# Mutating a minibinder against an Enterobius vermicularis RGS protein

The target was the RGS domain-containing protein from Enterobius vermicularis.

Target sequence: MSRFFFLANFYWFKNQSFFSDGCLVFRDFLKTEFSVENIDFWLECEEFKKLKEGKKSTLQRARAIYKMYVEVNSPKEVNIDAEARLATNAALNDGAKRDTFSEAQSQVEQLMEKDSYSRFVRSEYFEKLLQN

Starting binder sequence: SELYDLLKKATKKDLRALLKQKQSEFEYFLDKSGGNISKKFVSAYEDFIKSIKKALKEKEDSGDDDD

Backbone model:
């Protein structure tokens, strides 16, 4: 249920003609809650899914995402459990297929749905979008 | 679209809950803005609500013999 509500609201938000402004505003909100890595990681995972499997550049992109967001003590480490981290590393070593980050992304989605989106729509940041 | 594909996979219960959420949000912001709300924001809410209603209607038409 919570994953559905986050995805539906975020895909709706992402598909708007004002998305680039809205995404920046949502990111600014997440900065105030010290969780901006969650949306940045999530967006990187979405772009990764669009890449062709089996390309060297796709594997390089997956390694970059892992080193930035997933590896312990990484610069923008997301809050995922050890099982998800191990699964991501194993998938990376198995050719970095389209689902490499799926478990980690799902955990980050749940964090954002639980804590962030409902507060965002009640925030000054969301009210700013209403004014154009 | 990613959104509509997701809506089509959802349960009737989840679609009704999402519809209620978005209708309440839209009504809240229309009241709060005093009518001073951007046309693109209004259109975005109306399109989302319409999509949810369409997905719900499709499930009612195709998914259930009533018992």
């Amino acid at each position: 249920m919570s994953r559905f509500f986050f995805l539906a609201n975020f895909y709706w938000f992402k598909n708007q003609s004002f998305f680039s402004d809205g995404c920046l505003v949502f990111r600014d909100f997440l900065k105030t809650e010290f969780s901006v890595e969650n949306i940045d990681f999530w967006l990187e995972c979405e772009e990764f899914k669009k890449l062709k499997e089996g390309k060297k550049s796709t594997l390089q992109r997956a390694r970059a995402i892992y080193k930035m967001y997933v590896e312990v003590n990484s610069p923008k480490e997301v809050n995922i459990d050890a099982e998800a981290r191990l699964a991501t590393n194993a998938a990376l070593n198995d050719g970095a297929k389209r689902d490499t980050f799926s478990e980690a992304q799902s955990q980050v989605e749940q964090l954002m749905e639980k804590d962030s989106y409902s507060r965002f729509v009640r925030s000054e940041y969301f009210e700013k979008l209403l004014q154009n | 679209s990613e959104l509509y594909d997701l809506l089509k996979k959802a349960t009737k219960k989840d679609l009704r809950a999402l519809l209620k959420q978005k209708q309440s949000e839209f009504e809240y912001f229309l009241d709060k803005s005093g009518g001073n709300i951007s046309k693109k924001f209004v259109s975005a809410y109306e399109d989302f609500i319409k999509s949810i209603k369409k997905a719900l209607k499709e499930k009612e038409d195709s998914g259930d013999d009533d018992d």

All structures and binding effects described here were computed, not measured.

## 1. Asp14 to Glu

Binder Asp14, in helix 2, lay against target Phe4. Following its mutation to Glu, the target was predicted to be bound about as well as by the starting design, which remained the incumbent. The longer side chain also reached target Met1, apparently to little benefit.

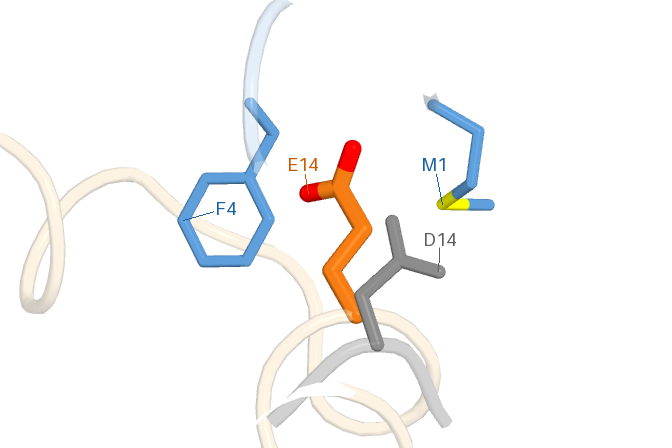
Binder Asp14 to Glu beside target Met1 and Phe4, with the old side chain gray, the new one orange and target residues blue. These views use one predicted model apiece and draw its polar contacts as dashes; the discussion ignores those that don't recur across predictions.

## 2. Ala10 to Met and Phe41 to Tyr

Binder Ala10, in a loop, touched target Phe4, while Phe41 in helix 3 met target Phe126 and Leu130. The pair was flagged as possibly neutral for affinity, and the incumbent stayed. Met10 added target Phe5, and Tyr41 lay against target Phe18, Phe19, Leu129 and Leu130, hydrogen bonding to the Leu129 backbone. Binder Leu7, Asp14 and Leu18 lost target Phe4, perhaps cancelling those gains.

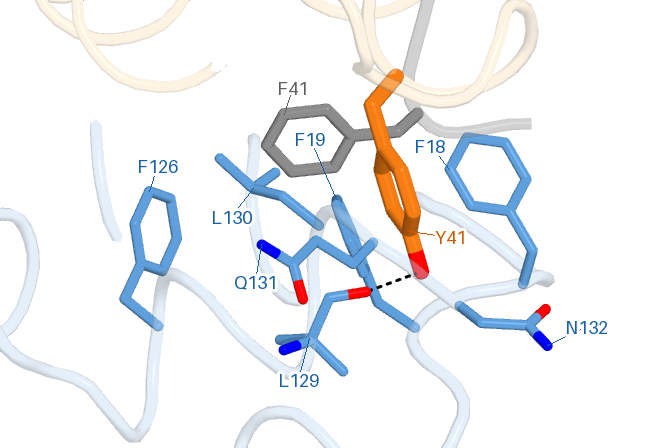
Binder Phe41 to Tyr, with target residues including Phe18, Phe126, Leu129 and Leu130.

## 3. Leu18 to Phe

Binder Leu18, in helix 2, rested on target Phe4. According to the model, Phe here likely enhanced binding greatly, and this candidate became the incumbent. The ring spanned target Phe4, Phe5, Ala8 and Asn9. It probably filled this largely nonpolar patch better than Leu, outweighing some packing lost by other binder residues.

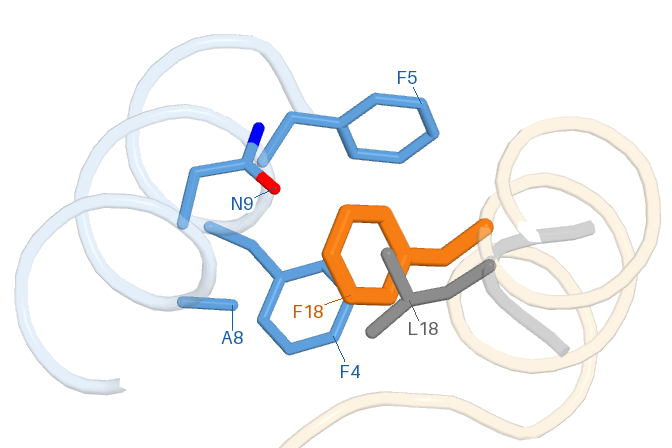
Binder Leu18 to Phe, with target Phe4, Phe5, Ala8 and Asn9.

## 4. Ile37 to Leu

Binder Ile37, in the loop before helix 3, touched target Leu130. Following the mutation to Leu, predicted binding was weaker than the incumbent's, so Ile stayed. Leu37 still met Leu130, but binder Phe41 lost target Phe19. The different branching may have disturbed nearby packing.

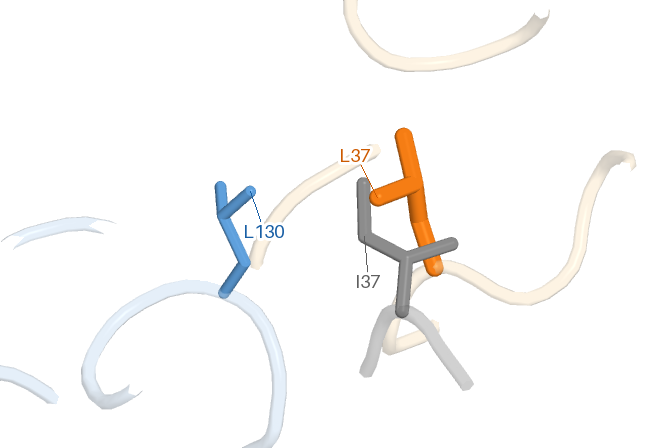
Binder Ile37 to Leu, with target Leu130.

## 5. Phe18 to Arg and Ala44 to Thr

Binder Phe18 covered target Phe4, Phe5, Ala8 and Asn9. Ala44, in helix 3, touched the target's own Phe18 and made a backbone hydrogen bond to target Trp12. The pair was flagged for a large possible affinity loss and was dropped. No reliable bound arrangement emerged. A charge on a nonpolar patch could be responsible, as could crowding by the branched Thr.

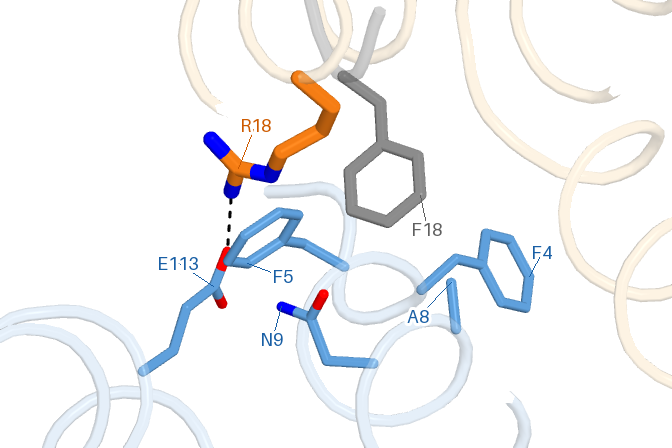
Binder Phe18 to Arg, with target Phe4, Phe5, Ala8, Asn9 and Glu113.

## 6. Phe18 to Leu and Ile37 to Ala

Binder Phe18 lay across the target patch from Phe4 to Asn9, and Ile37 rested on target Leu130. The model suggested that these mutations greatly diminished binding, and the incumbent held. Leu18 kept target Phe4 and Phe5 but missed Ala8 and Asn9, while Ala37 only grazed Leu130. Both smaller side chains may have left gaps.

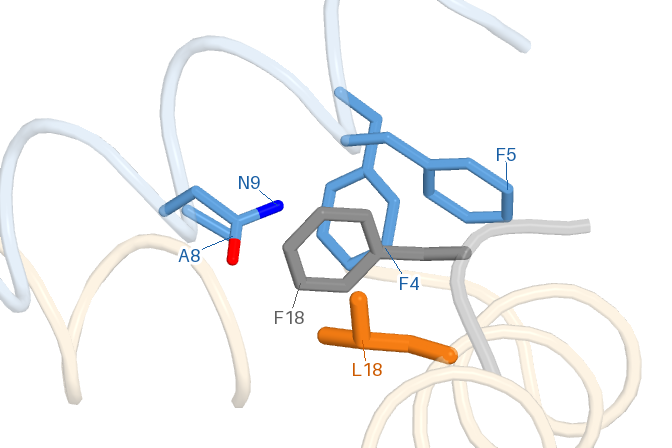
Binder Phe18 to Leu, with target Phe4, Phe5, Ala8 and Asn9.

## 7. Asp14 to Glu and Gln21 to Lys

In binder helix 2, Asp14 touched target Phe4 and Gln21 touched target Phe5. Following both mutations, the target was predicted to be bound better than by the incumbent, and both were carried forward. Lys21 stayed on Phe5 and formed a salt bridge with target Glu113. Glu14 and binder Lys13 reached target Met1. Since Glu14 alone had changed little, the salt bridge was the likelier cause, although Lys21 was not tested alone.

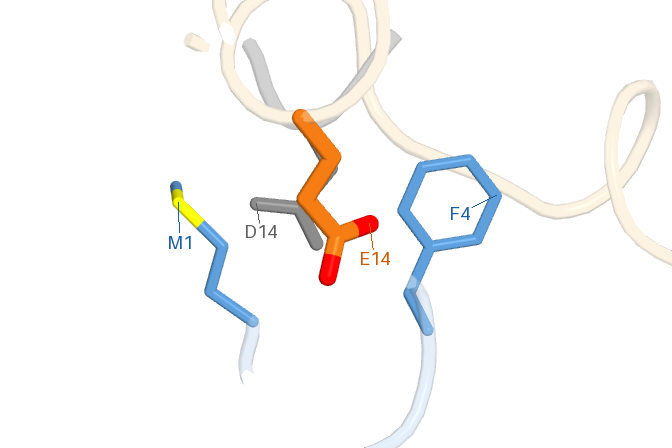
Binder Asp14 to Glu, with target Met1 and Phe4.

## 8. Lys13 to Leu

Binder Lys13, early in helix 2, leaned on target Met1. Leu was flagged as possibly making no difference to affinity and was not adopted. It kept that contact, and binder Lys32 gained a salt bridge with target Glu127. A chain terminus is often mobile and may offer little reward for a more hydrophobic partner.

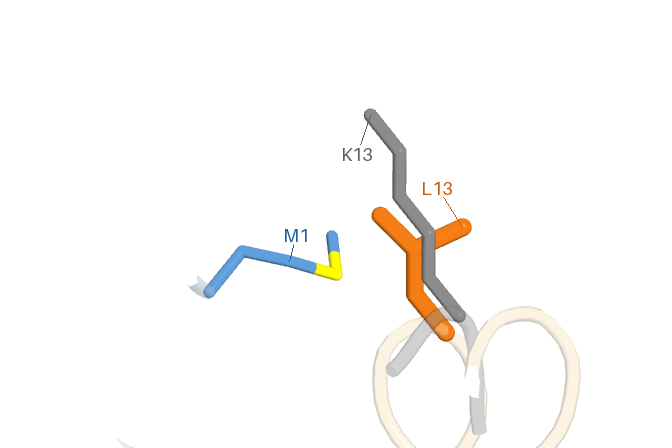
Binder Lys13 to Leu, with target Met1.

## 9. Phe29 to Ile and Phe41 to Arg

Binder Phe29, in helix 2, contacted target Val121, Phe126 and Leu130. Phe41 met target Trp12, Phe18, Phe126, Leu129 and Leu130. From what the model said, the pair likely enhanced binding, making this candidate the incumbent.

This part of the interface rearranged. Ile29 lay against target Arg122. Arg41 formed a salt bridge with target Glu127, hydrogen bonded to the backbone of target Val121 and Ser123, and still touched Leu130. Binder Ser38 traded its hydrogen bonds with Leu130 for one with Glu127, and Ile37 left Leu130. The polar network apparently outweighed the lost aromatic packing, but neither mutation could be credited alone.

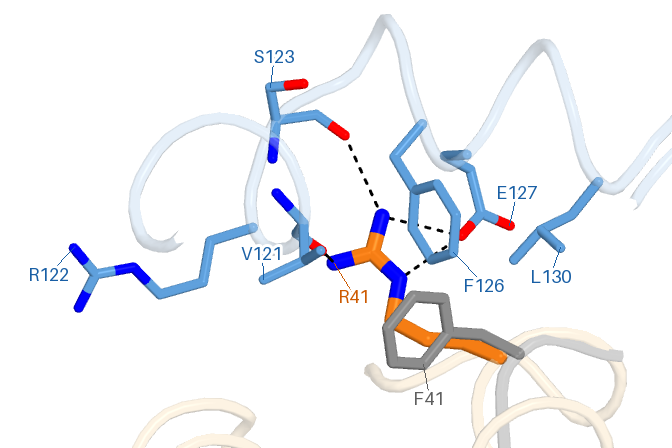
Binder Phe41 to Arg, with the old binder laid onto the new pose, near target Val121, Ser123, Glu127 and Leu130.

## 10. Leu6 to Tyr

Binder Leu6, in helix 1, sat among target Phe4, Leu7, Ala8 and Tyr11. Following its mutation to Tyr, predicted binding was far weaker, and the incumbent stayed. Tyr6 touched the same residues, so the contacts did not explain the loss. The site may be too snug for a rigid ring with a polar tip.

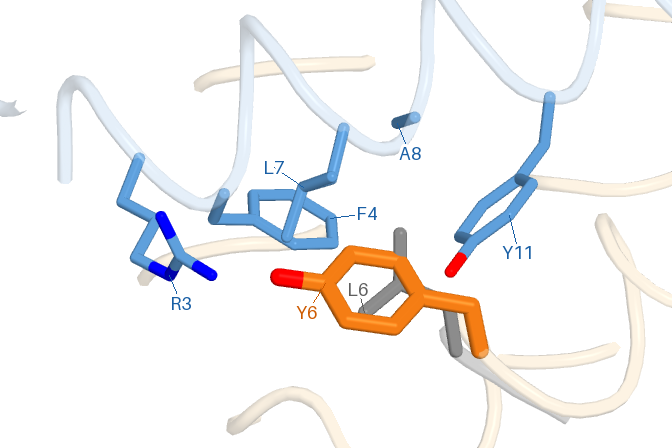
Binder Leu6 to Tyr, with target Arg3, Phe4, Leu7, Ala8 and Tyr11.

## 11. Ala17 to Ile and Arg41 to Ile

Binder Ala17, in helix 2, touched target Phe5, while Arg41 engaged target Val121, Ser123, Glu127 and Leu130. The pair was flagged for a possible affinity loss and was set aside. Ile17 kept Phe5, and Ile41 lay against target Phe18 and Leu130. Arg41's polar bonds vanished, as did the one from binder Ser38 to Glu127, and hydrophobic packing apparently could not compensate.

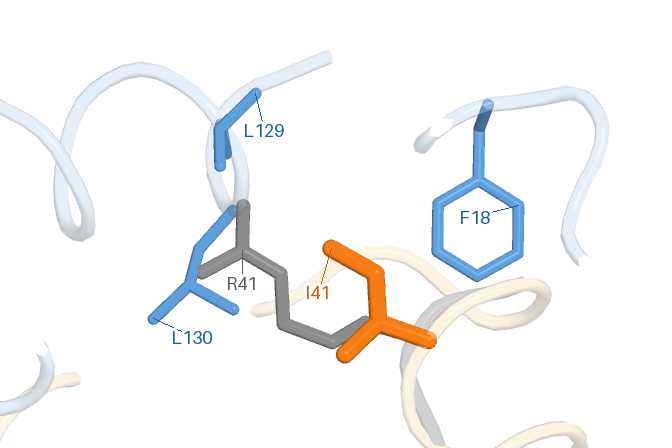
Binder Arg41 to Ile, with the old binder laid onto the new pose, near target Phe18, Leu129 and Leu130.

## 12. Glu14 to Gly and Phe48 to Tyr

Binder Glu14 touched target Met1 and Phe4, and Phe48 in helix 3 rested on target Trp12. The model indicated that binding likely fell sharply, so neither mutation was kept. Gly14 hardly reached the target. Tyr48 retained Trp12 and hydrogen bonded to target Ala8 and Asn9, but binder Phe18 lost Asn9. Gly may have loosened helix 2, or the new hydroxyl may have intruded on Phe18's site.

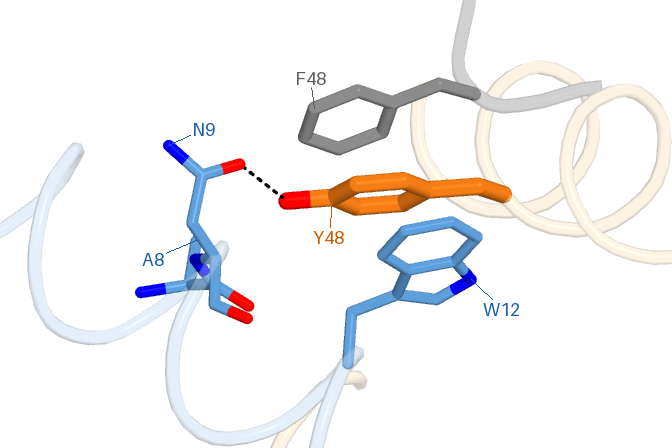
Binder Phe48 to Tyr, with target Ala8, Asn9 and Trp12.

## 13. Ala10 to Ser and Lys21 to Leu

Binder Ala10 touched target Phe4, while Lys21 lay on target Phe5 and paired with Glu113. Following these mutations, the target was predicted to be bound far worse than by the incumbent, which stayed. Both nonpolar contacts survived, but Leu21 could form no salt bridge. That loss, a polar Ser against Phe4, or both could explain the drop.

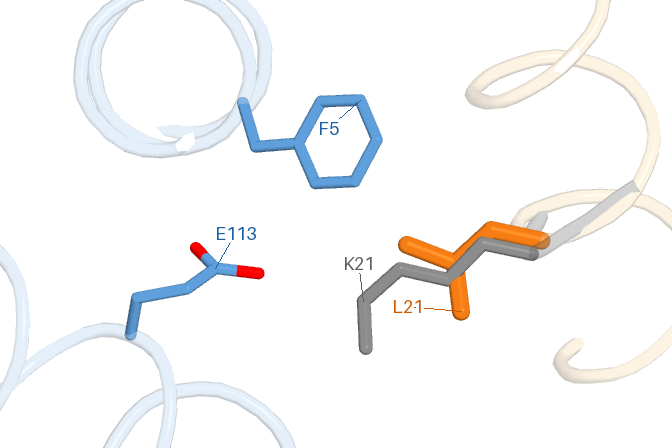
Binder Lys21 to Leu, with target Phe5 and Glu113.

## 14. Tyr28 to Asp and Glu60 to Ile

Binder Tyr28, in helix 2, lay against target Arg122, whereas Glu60 in helix 3 had no lasting target contact. The pair was flagged for a possible affinity gain and became the incumbent. Asp28 formed a salt bridge with Arg122, and binder Arg41 kept its own with target Glu127 despite losing some packing there. Charge pairing was the likeliest reason, though Ile60, still without a steady partner, could have helped indirectly.

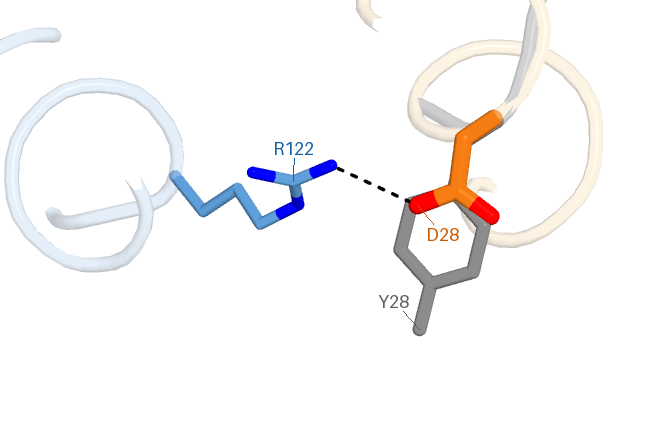
Binder Tyr28 to Asp, with target Arg122.

## 15. Phe18 to Gln and Arg41 to Asp

Binder Phe18 covered target Phe4, Phe5, Ala8 and Asn9, while Arg41 bonded to target Val121, Ser123 and Glu127. From what the model said, the pair likely diminished binding greatly, and it was dropped. The complex could not be modelled with confidence. Gln probably suited the nonpolar patch poorly, and Asp would be expected to repel Glu127.

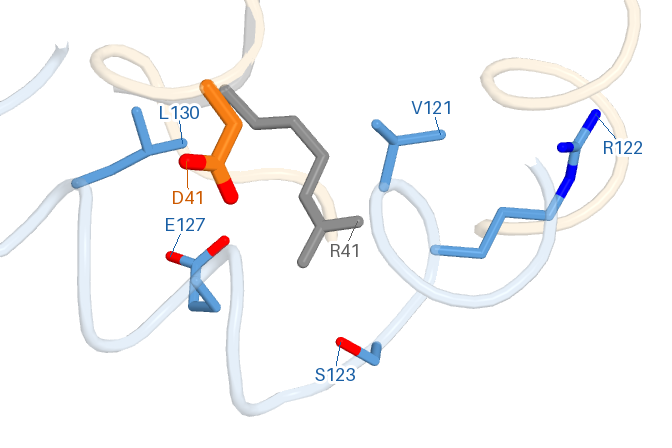
Binder Arg41 to Asp, with the variant laid onto the earlier design's pose, near target Val121, Arg122, Ser123, Glu127 and Leu130.

## 16. Phe18 to Met and Lys21 to Arg

Binder Phe18 and Lys21 shared target Phe5, with Phe18 extending to target Asn9 and Lys21 to Glu113. Following both mutations, predicted binding was weaker, and the incumbent held. Arg21 preserved the packing and salt bridge. Met18 kept target Phe4, Phe5 and Ala8 but missed Asn9, and binder Arg41 lost its bond to target Ser123. A flexible Met may have fitted less well than the ring, though Arg21 could also have contributed.

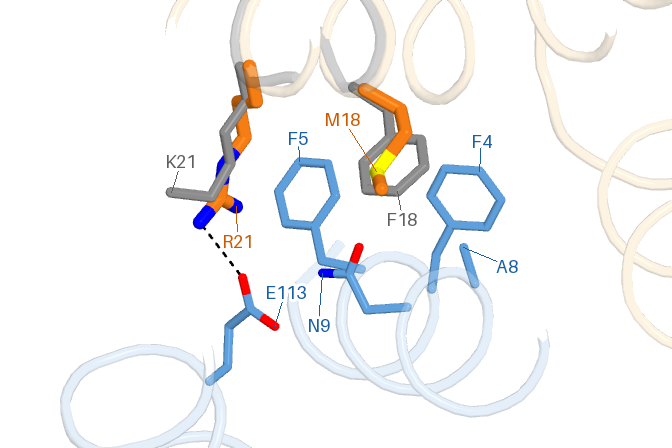
Binder Phe18 to Met and Lys21 to Arg, with target Phe4, Phe5, Ala8, Asn9 and Glu113.

## 17. Leu6 to Asn and Lys13 to Arg

Binder Leu6 nestled among target Phe4, Leu7, Ala8 and Tyr11, and Lys13 touched target Met1. The pair was flagged for a large possible affinity loss and was not kept. Asn6 retained only Tyr11, and Arg13 had no stable partner. Because position 13 had tolerated Leu, the small, polar Asn in a hydrophobic site was the likelier cause.

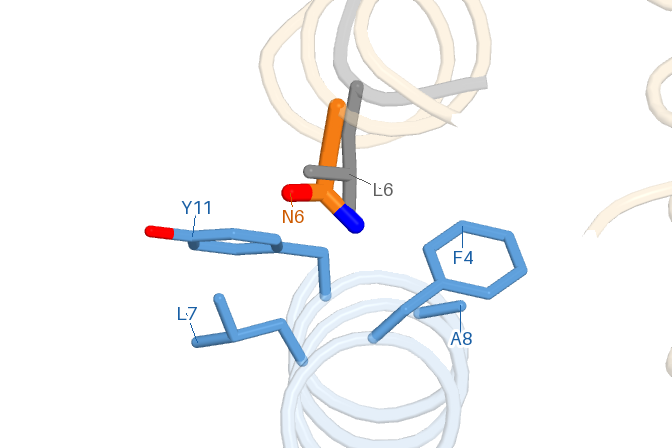
Binder Leu6 to Asn, with target Phe4, Leu7, Ala8 and Tyr11.

## What the predictions favored

Candidate 14 was the best overall, with a confidently modelled interface and far better predicted binding than the start. It carried Asp14 to Glu, Leu18 to Phe, Gln21 to Lys, Tyr28 to Asp, Phe29 to Ile, Phe41 to Arg and Glu60 to Ile.

Final binder sequence: SELYDLLKKATKKELRAFLKKKQSEFEDILDKSGGNISKKRVSAYEDFIKSIKKALKEKIDSGDDDD

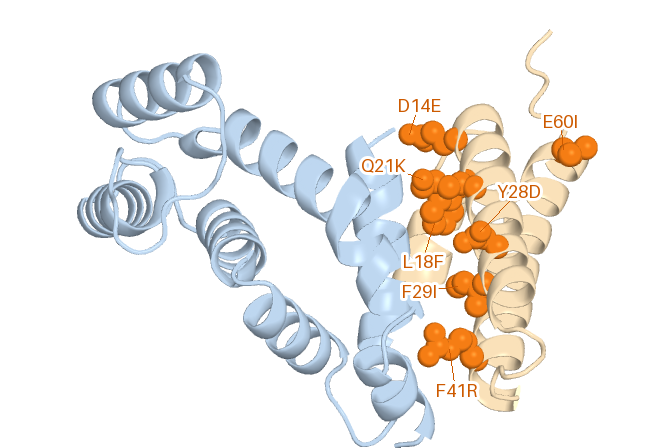
The final complex, with the target pale blue, the binder pale orange and side chains that differ from the start as orange spheres.

Against the target's N-terminal helix, the predictions favored closely fitted hydrophobic side chains. Binder Phe18, spanning target Phe4, Phe5, Ala8 and Asn9, gave the clearest single gain, and every candidate that replaced it fared worse. Binder position 6 was best as Leu, while Leu3, Tyr45 and Phe48 covered target Trp12. Extra contact with target Met1 seemed to matter little.

Beyond that patch, they favored complementary charges: binder Lys21 for target Glu113, Asp28 for target Arg122, and Arg41 for target Glu127 and the nearby backbone. Each arrived with another mutation, so their individual value remained an inference.

The predictions argued against Tyr at binder position 6 and, less directly, against polar residues at 6 or 18 and removing the positive charge from 21 or 41. New hydrogen bonds did not ensure a gain, and the candidate combining Tyr48 with Gly14 was among those to avoid.